# Mutations at the interface of an antibody Fv with Streptococcus ribonuclease P

## The starting design

The starting design is an antibody Fv whose VH and VL domains both sit against a largely loop-built surface of ribonuclease P from Streptococcus. All structures, and the effect of each mutation, are inferred from computational prediction rather than measured.

Target sequence: MKEIKDYLAYQGEQYRNPEKAGAEKDKMLDLRQKGQEARKTFTHLAECFQARHSDWNLHPTSQWMNQAQRLRPHFWGYLQREGHVTEPMMALRLYGNQNNWGISIEVSFVERKKDETTLSKQAKVLDVPVVEGIYYWVQKNDESYRV

Starting design: VH: EVQLQESGPSLVKPSQTLSLTCSVTGDVDDKDSWSWIRKFPGNKLEYMGYIDDSGYTYYHPSLKSRISITRDTSKNQYYLQLNSVTTEDTATYYCASESLGVWGAGTTVTVSS VL: DIVLTQSPATLSVTPGDSVSLSCRASQSVSTNLHWYQQKSHESPRLLIKYADELESGIPSRFSGSGSGTDFTLSINSVETEDFGMYFCQQIKTLPETFGGGTKLEIK

Modelled complex:
């Protein structure tokens, strides 16, 4: 958990290949180590969770930087039932900042098309009964709240 | 090679919502991040925000209350929505690839009654 | 926000002259600075990435140097197609920011 906190202090920063970073080579090596350790820690948590749901497959967890080499402010890992690519997935997601971060378990969809079939599947999240320990989370734009 | 093209209305009335589309063609990297940038009269550039491959968005703090960046990855289209525009939003709007530094030609939007 | 200050605002030259354009950052951006050219009615064109890396397809008369807060774009023997606007961009921290530009024009 310390590894995740240490990494989140640098979210949004630009990474550069240490061999090309000039005077900042050591800083870039340190960022890489922090990113790799944070991802490794998150992956271990996801694997522990997957082990309790053996009929689900854990997809590779998210990289610590995006394609433009900017440090991501979050991590995620999808679990999908074997052979059920059009069904909802479980998603482990890490959100937050250095001082206030957490992990959620969510029902998620990979289907990107917006047609009658996909919207019907997405609506199934509303069929989950509200019991102790379960609540709805609503996100609109960059704001979110518990309903 | 990747090509970006902005499209949308050239004239928007004050208080309305500005909506623009960035269409990306060619060797599109679905792992890239895509940004919106605008150039005001007088040649000043403002970075508005980006959307990455996960759907995560970053917004310039001055725009955060009224900006939305969304996408349709099946069409390689990225959308800018700016609510409650004023004449101060008159600018040329560009989309760009964050990893490649490739920009569209821009679309000029005038906010006027 | 990191402020990028470009100088001069306008540079009037004769084709064949060699020129240098300055970009100064209000705080260190390391080498996370790009240079663009924009001609009238065209897309900005990436010339130099990461302070000194020439982008593929850009003529070798263009070069970049600097790190930290002081950066220079150099054009060795300006050609007629080089006239236009040049601006720098820092990508180290969000929000990314741009310089005010240098207009390179014929004398």
């Amino acid at each position: 958990m310390k590894e995740i906190k240490d990494y989140l202090a640098y979210q949004g920063e630009q990474y550069r290949n240490p061999e090309k970073a000039g005077a900042e080579k050591d800083k870039m090596l340190d960022l890489r180590q922090k990113g790799q350790e944070a991802r490794k820690t998150f992956t271990h948590l996801a694997e522990c969770f997957q082990a309790r749901h053996s009929d689900w497959n854990l997809h590779p967890t998210s990289q610590w930087m995006n394609q433009a080499q900017r440090l991501r402010p979050h991590f995620w890992g999808y679990l999908q039932r074997e052979g059920h690519v059009t069904e909802p997935m479980m998603a482990l997601r890490l959100y937050g900042n250095q001082n206030n971060w957490g992990i959620s378990i969510e029902v998620s969809f990979v289907e990107r098309k917006k047609d009658e079939t996909t919207l019907s599947k997405q609506a199934k999240v509303l069929d989950v009964p509200v019991v102790e320990g379960i609540y709805y989370w609503v996100q609109k734009n960059d704001e979110s709240y518990r309903v | 090679e990747v090509q970006l093209q902005e499209s949308g209305p050239s004239l928007v009335k004050p208080s309305q919502t500005l909506s623009l589309t960035c269409s990306v063609t060619g060797d599109v990297d679905d792992k890239d991040s895509w940004s919106w940038i605008r150039k005001f009269p007088g040649n000043k550039l403002e970075y508005m925000g980006y959307i990455d491959d996960s759907g995560y968005t970053y917004y310039h703090p001055s725009l955060k209350s009224r900006i939305s960046i969304t996408r349709d990855t099946s069409k390689n289209q990225y959308y800018l929505q700016l609510n409650s525009v004023t004449t101060e939003d008159t600018a040329t709007y560009y989309c760009a690839s964050e990893s490649l530094g490739v920009w569209g030609a821009g679309t000029t939007v005038t906010v006027s009654s | 926000d990191i402020v990028l200050t470009q100088s001069p605002a306008t540079l009037s030259v004769t084709p064949g002259d060699s020129v240098s354009l300055s970009c100064r950052a209000s705080q260190s951006v390391s080498t996370n600075l790009h240079w663009y050219q924009q001609k009238s009615h065209e897309s900005p064109r990436l010339l130099i990435k990461y302070a000194d890396e020439l982008e593929s397809g850009i003529p070798s008369r263009f070069s970049g140097s600097g790190s930290g807060t002081d950066f220079t774009l150099s054009i060795n023997s300006v050609e007629t197609e080089d006239f236009g606007m040049y601006f720098c961009q820092q990508i180290k921290t969000l929000p990314e920011t741009f310089g005010g530009g240098t207009k390179l024009e014929i004398k």

Residues are numbered sequentially along each chain, not by an antibody numbering scheme. VH mainly covers the target stretch from Q67 to W76, where VH D52 and D53 form salt bridges with target R72 and VH Y56 lies against target P73 and H74. VL faces target Q14, R16 and E24. The domains meet around target R70, which is flanked by VH Y50 and VL L94 and pairs with VL E96.

Each trial is compared with the reference, meaning the best design up to that point.

## Trial 1: VH Y56S

VH Y56, in CDR-H2, packs against target P73 and H74. With serine in its place, the variant is predicted to behave as a severely compromised binder. No reliable pose emerges, so its contacts cannot be described. An aromatic ring offers a broad face to proline and histidine rings, and serine is probably too small to replace it. The tyrosine stays.

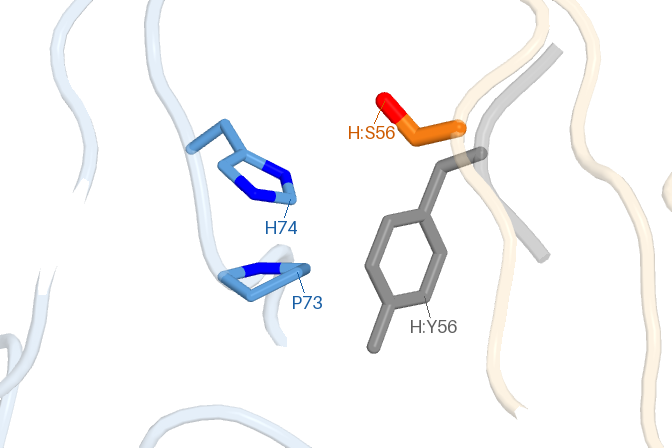
VH Y56S beside target P73 and H74, with the old side chain in gray, the new one in orange and target residues in blue. The close-ups each come from a single predicted structure, whose polar contacts are dashed; some don't hold up in repeat predictions, and the text doesn't count them.

## Trial 2: VL I91G

VL I91, in CDR-L3, rests against target Q14 and hydrogen bonds through its backbone to target R70. The likely effect of I91G is that binding gets weaker. The backbone bond survives, but the Q14 contact disappears. Removing the side chain altogether may leave a gap and make the loop more flexible. The mutation is dropped.

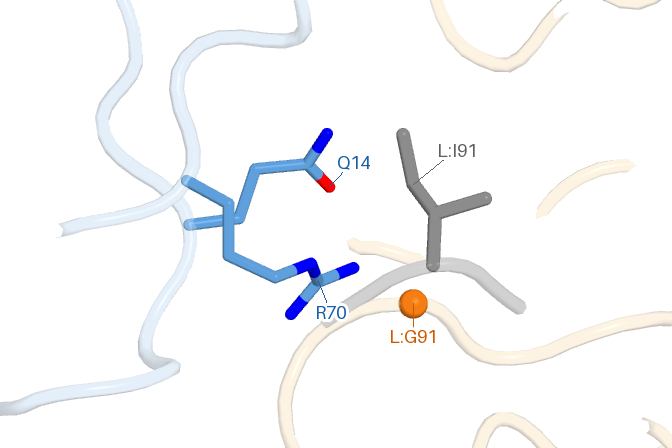
VL I91G with target Q14 and R70.

## Trial 3: VH D52H

VH D52, in CDR-H2, forms a salt bridge with target R72. The computed effect of D52H on binding, judged against the reference, is a large reduction. The variant has no dependable placement on the target. Histidine is bulkier than aspartate and mostly neutral, so it is unlikely to reproduce the pairing with arginine. Aspartate is retained.

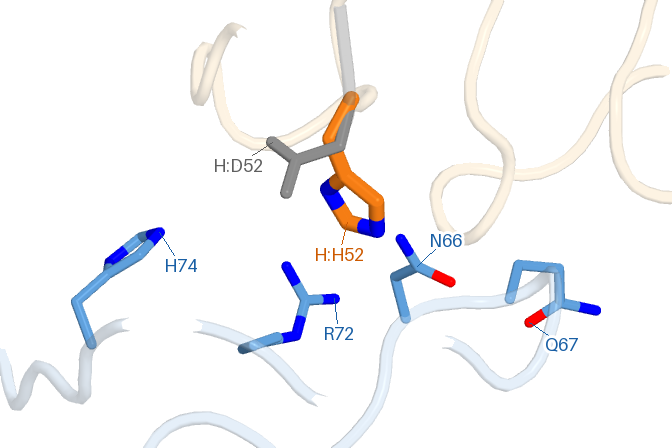
VH D52H, laid onto the earlier design's pose, with target N66, Q67, R72 and H74.

## Trial 4: VH D52V

The same partner of target R72 is now changed to valine. The modeled complex suggests that D52V greatly loosens binding, and the pose is again uncertain. Valine is close to aspartate in size, so bulk alone is an unlikely explanation. Both replacements remove the carboxylate, which may be the common cause. The reference is unchanged.

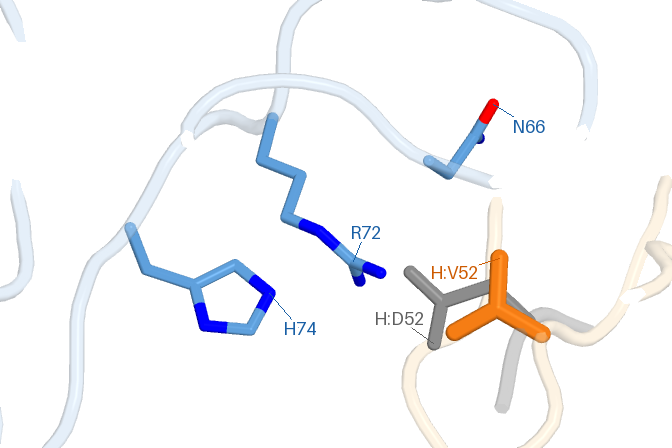
VH D52V, laid onto the earlier design's pose, with target N66, R72 and H74.

## Trial 5: VH S33V

VH S33, in CDR-H1, only grazes target N66. Versus the reference, S33V is predicted to bind better. Valine packs against target N66 and A68, and its branched, nonpolar side chain probably fills space that serine leaves open. The gain comes even though VH Y56 loses its packing with target H74, and VL I91 with target Q14. This variant becomes the reference.

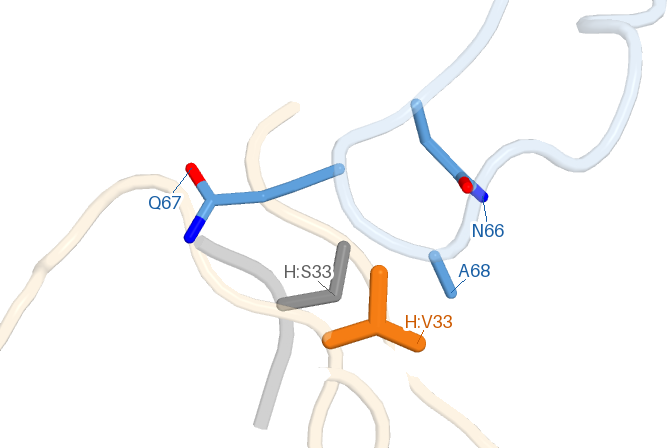
VH S33V with target N66, Q67 and A68.

## Trial 6: VH S99R with VL S30P, N32D and Y50K

VH S99, in CDR-H3, lightly touches target Q67. In CDR-L1, VL S30 packs against target E24 and VL N32 brushes target Q14 and R16, while VL Y50 in CDR-L2 lies against R16. The combined variant is predicted to behave as a compromised binder.

The Fv adopts a different pose. VH R99 forms a salt bridge with target E19, and VL D32 packs against target G22 and hydrogen bonds to the backbone of target A23. VL K50 just reaches G22, and VL P30 has no stable contact. The new interactions apparently do not make up for the original arrangement, though no single mutation can be blamed. None is kept.

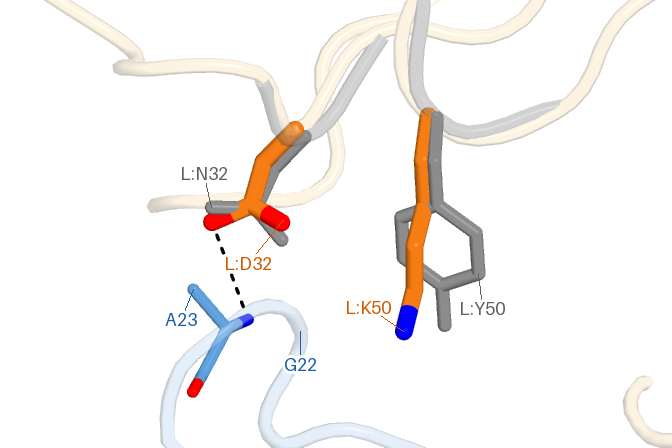
VL N32D and Y50K with target G22 and A23, the old binder laid onto the new pose.

## Trial 7: VH D52N

In the current reference, VH D52 packs against and hydrogen bonds to target N66, as well as pairing with target R72. The likely effect of D52N is that binding gets much weaker. No trustworthy pose is found. Asparagine keeps nearly the same shape and can still hydrogen bond, but it is uncharged. Together with the histidine and valine results, this points to negative charge as the key property. Aspartate remains.

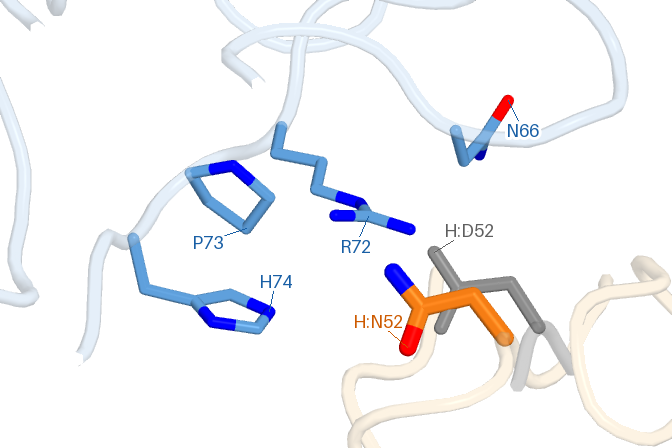
VH D52N with target N66, R72, P73 and H74.

## Trial 8: VL S30G

VL S30 packs against target E24 and is changed here, on its own, to glycine. The predicted effect on binding, judged against the reference, is an improvement. Glycine makes only marginal contact with E24. Elsewhere, VH D30 gains a salt bridge with target R112, although VH K31 also comes near that like charge. The local contacts do not explain the gain, which may reflect a small adjustment of the loop or the pose. S30G is carried forward.

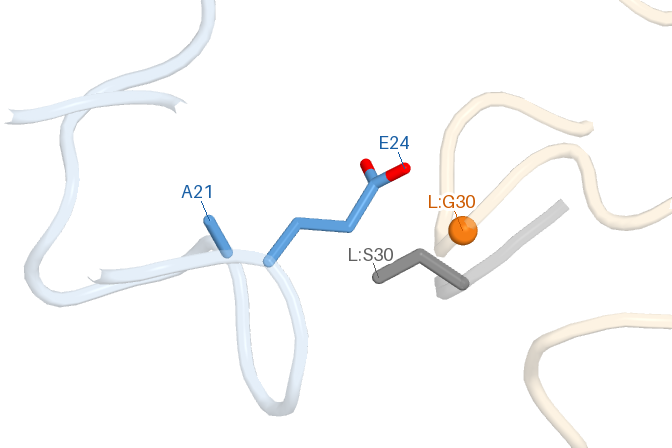
VL S30G with target A21 and E24.

## Trial 9: VH D53E and S99T with VL I91K and T93Y

VH D53, in CDR-H2, pairs with target R72, and VH S99 grazes target Q67. In CDR-L3, VL I91 again packs against target Q14 and keeps its backbone bond to target R70, which VL T93 only brushes. The modeled complex suggests that these mutations together tighten binding.

VH E53 preserves the R72 salt bridge and, with its longer side chain, also packs against target N66 and Q67 and hydrogen bonds to the Q67 backbone. VH T99 meets target A68, and VL Y93 lies against target E13. VL K91 retains the R70 backbone bond without packing against Q14, so that packing is not indispensable.

Nearby, VH V33 gains contact with target Q67, VH S54 hydrogen bonds to R72, and VL N32 hydrogen bonds to Q14. The VH D29 bond to Q67 is lost, as are the favorable and unfavorable R112 contacts of VH D30 and K31. Broader packing around a preserved salt bridge plausibly explains the result, but the credit cannot be divided among the mutations. All four enter the reference.

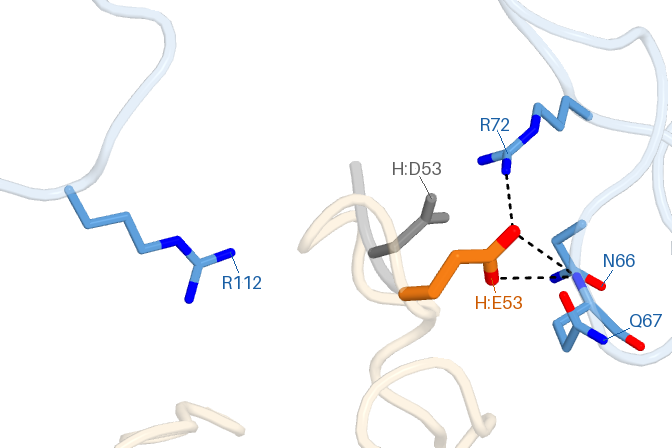
VH D53E with target N66, Q67, R72 and R112.

## Trial 10: VL Y93F

VL Y93 packs against target E13, and phenylalanine removes only its hydroxyl group. Versus the reference, Y93F is expected to bind about equally well. The ring still rests against E13, which suggests that the hydroxyl adds little. The reference keeps tyrosine.

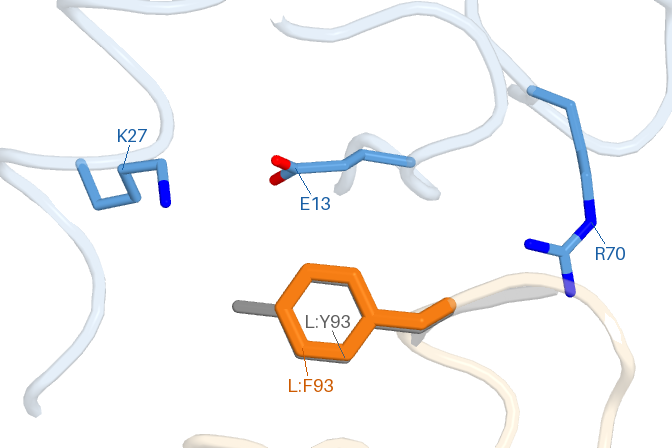
VL Y93F with target E13, K27 and R70.

## Trial 11: VH V33E

VH V33 now packs against target Q67 and A68. Variant V33E is predicted to behave as a poorer binder. Glutamate contacts target N66 and Q67 and hydrogen bonds to the backbone of Q67 and A68. Polar contacts also appear between VH D29 and target Q67, VH K64 and target D142, and VL T31 and target R16.

However, VH D52 and E53 both lose their hold on N66. The added carboxylate may displace these acidic neighbors, and it is probably costly to shield from water. With valine preferred over both serine and glutamate, this site appears to suit a compact nonpolar group. Valine stays.

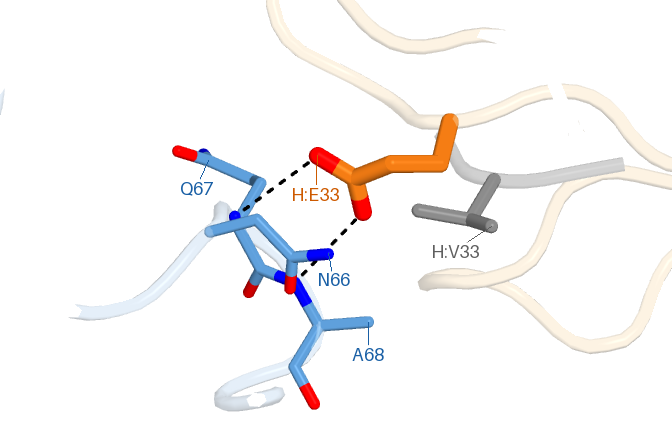
VH V33E with target N66, Q67 and A68.

## Trial 12: VL E53W

VL E53, in CDR-L2, forms a salt bridge with target R16. The likely effect of E53W is that binding gets neither stronger nor weaker. Tryptophan makes only glancing contact with R16, while VL T31 gains a backbone hydrogen bond to target E24. The salt bridge may be worth little, or the new bond may offset its loss. The mutation is not adopted.

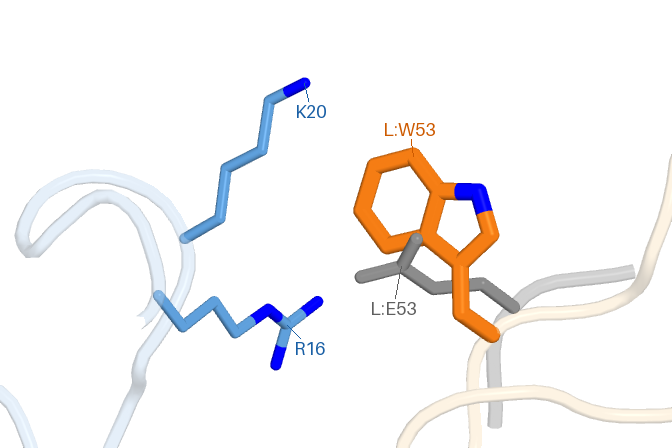
VL E53W with target R16 and K20.

## Trial 13: VL E53D

The glutamate paired with target R16 is now shortened to aspartate, keeping its charge. The computed effect on binding, judged against the reference, is essentially neutral. Aspartate scarcely reaches R16, and the same VL T31 bond to target E24 appears. Similar results from such different side chains suggest a tolerant position. Glutamate is retained.

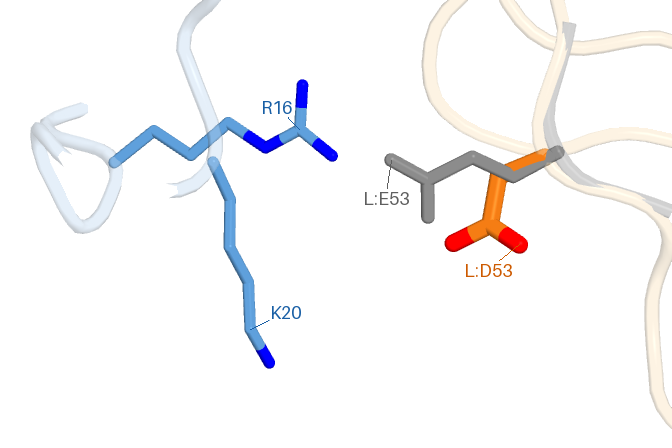
VL E53D with target R16 and K20.

## Trial 14: VH D32S

VH D32, in CDR-H1, has no consistent contact with the target. The modeled complex suggests that D32S leaves binding about the same. The serine gains a backbone hydrogen bond to target Q67, but neither that bond nor the loss of charge seems to matter much. The reference stands.

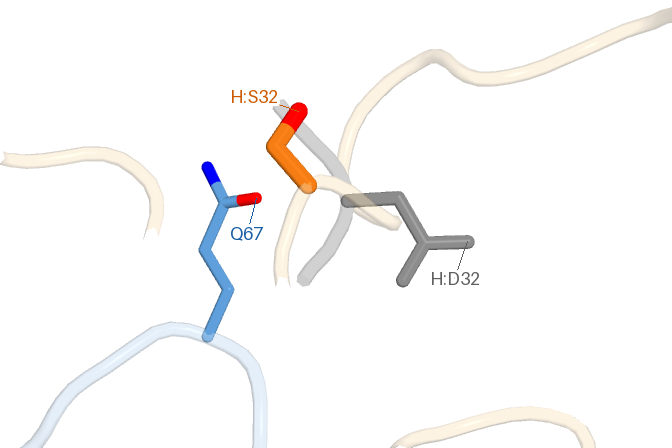
VH D32S with target Q67.

## The final design

The best design is the reference established in trial 9, carrying VH S33V, D53E and S99T and VL S30G, I91K and T93Y. It is predicted to bind far better than the starting design, and its interface is modeled with confidence.

Final design: VH: EVQLQESGPSLVKPSQTLSLTCSVTGDVDDKDVWSWIRKFPGNKLEYMGYIDESGYTYYHPSLKSRISITRDTSKNQYYLQLNSVTTEDTATYYCASETLGVWGAGTTVTVSS VL: DIVLTQSPATLSVTPGDSVSLSCRASQSVGTNLHWYQQKSHESPRLLIKYADELESGIPSRFSGSGSGTDFTLSINSVETEDFGMYFCQQKKYLPETFGGGTKLEIK

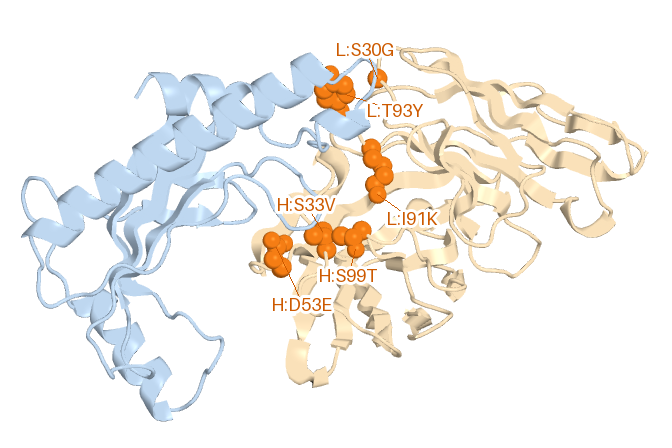
The whole final complex, with the target in pale blue, the binder in pale orange and side chains that differ from the start as orange spheres.

## What the predictions favor against this target

The predictions place the most sensitive part of the interface at target N66 to H74. They favor aspartate at VH 52 facing target R72, supported by a second acid at VH 53, and a tyrosine ring at VH 56 against target P73 and H74. Target Q67 and A68 suit a compact nonpolar side chain such as valine at VH 33. Target R70 stays engaged by VH Y50, VL L94, VL E96 and the VL 91 backbone, although those three side chains were never varied.

On the VL side, the predictions favor glycine over serine at position 30 and accept either tyrosine or phenylalanine at position 93, against target E13. VL 53 and VH 32 tolerate the substitutions tried. The changes to avoid are neutralizing VH D52, shrinking VH Y56 to serine, reducing VL 91 to glycine and placing glutamate at VH 33. New polar contacts alone do not ensure stronger predicted binding, particularly when they come at the expense of the pose or the contacts around target N66.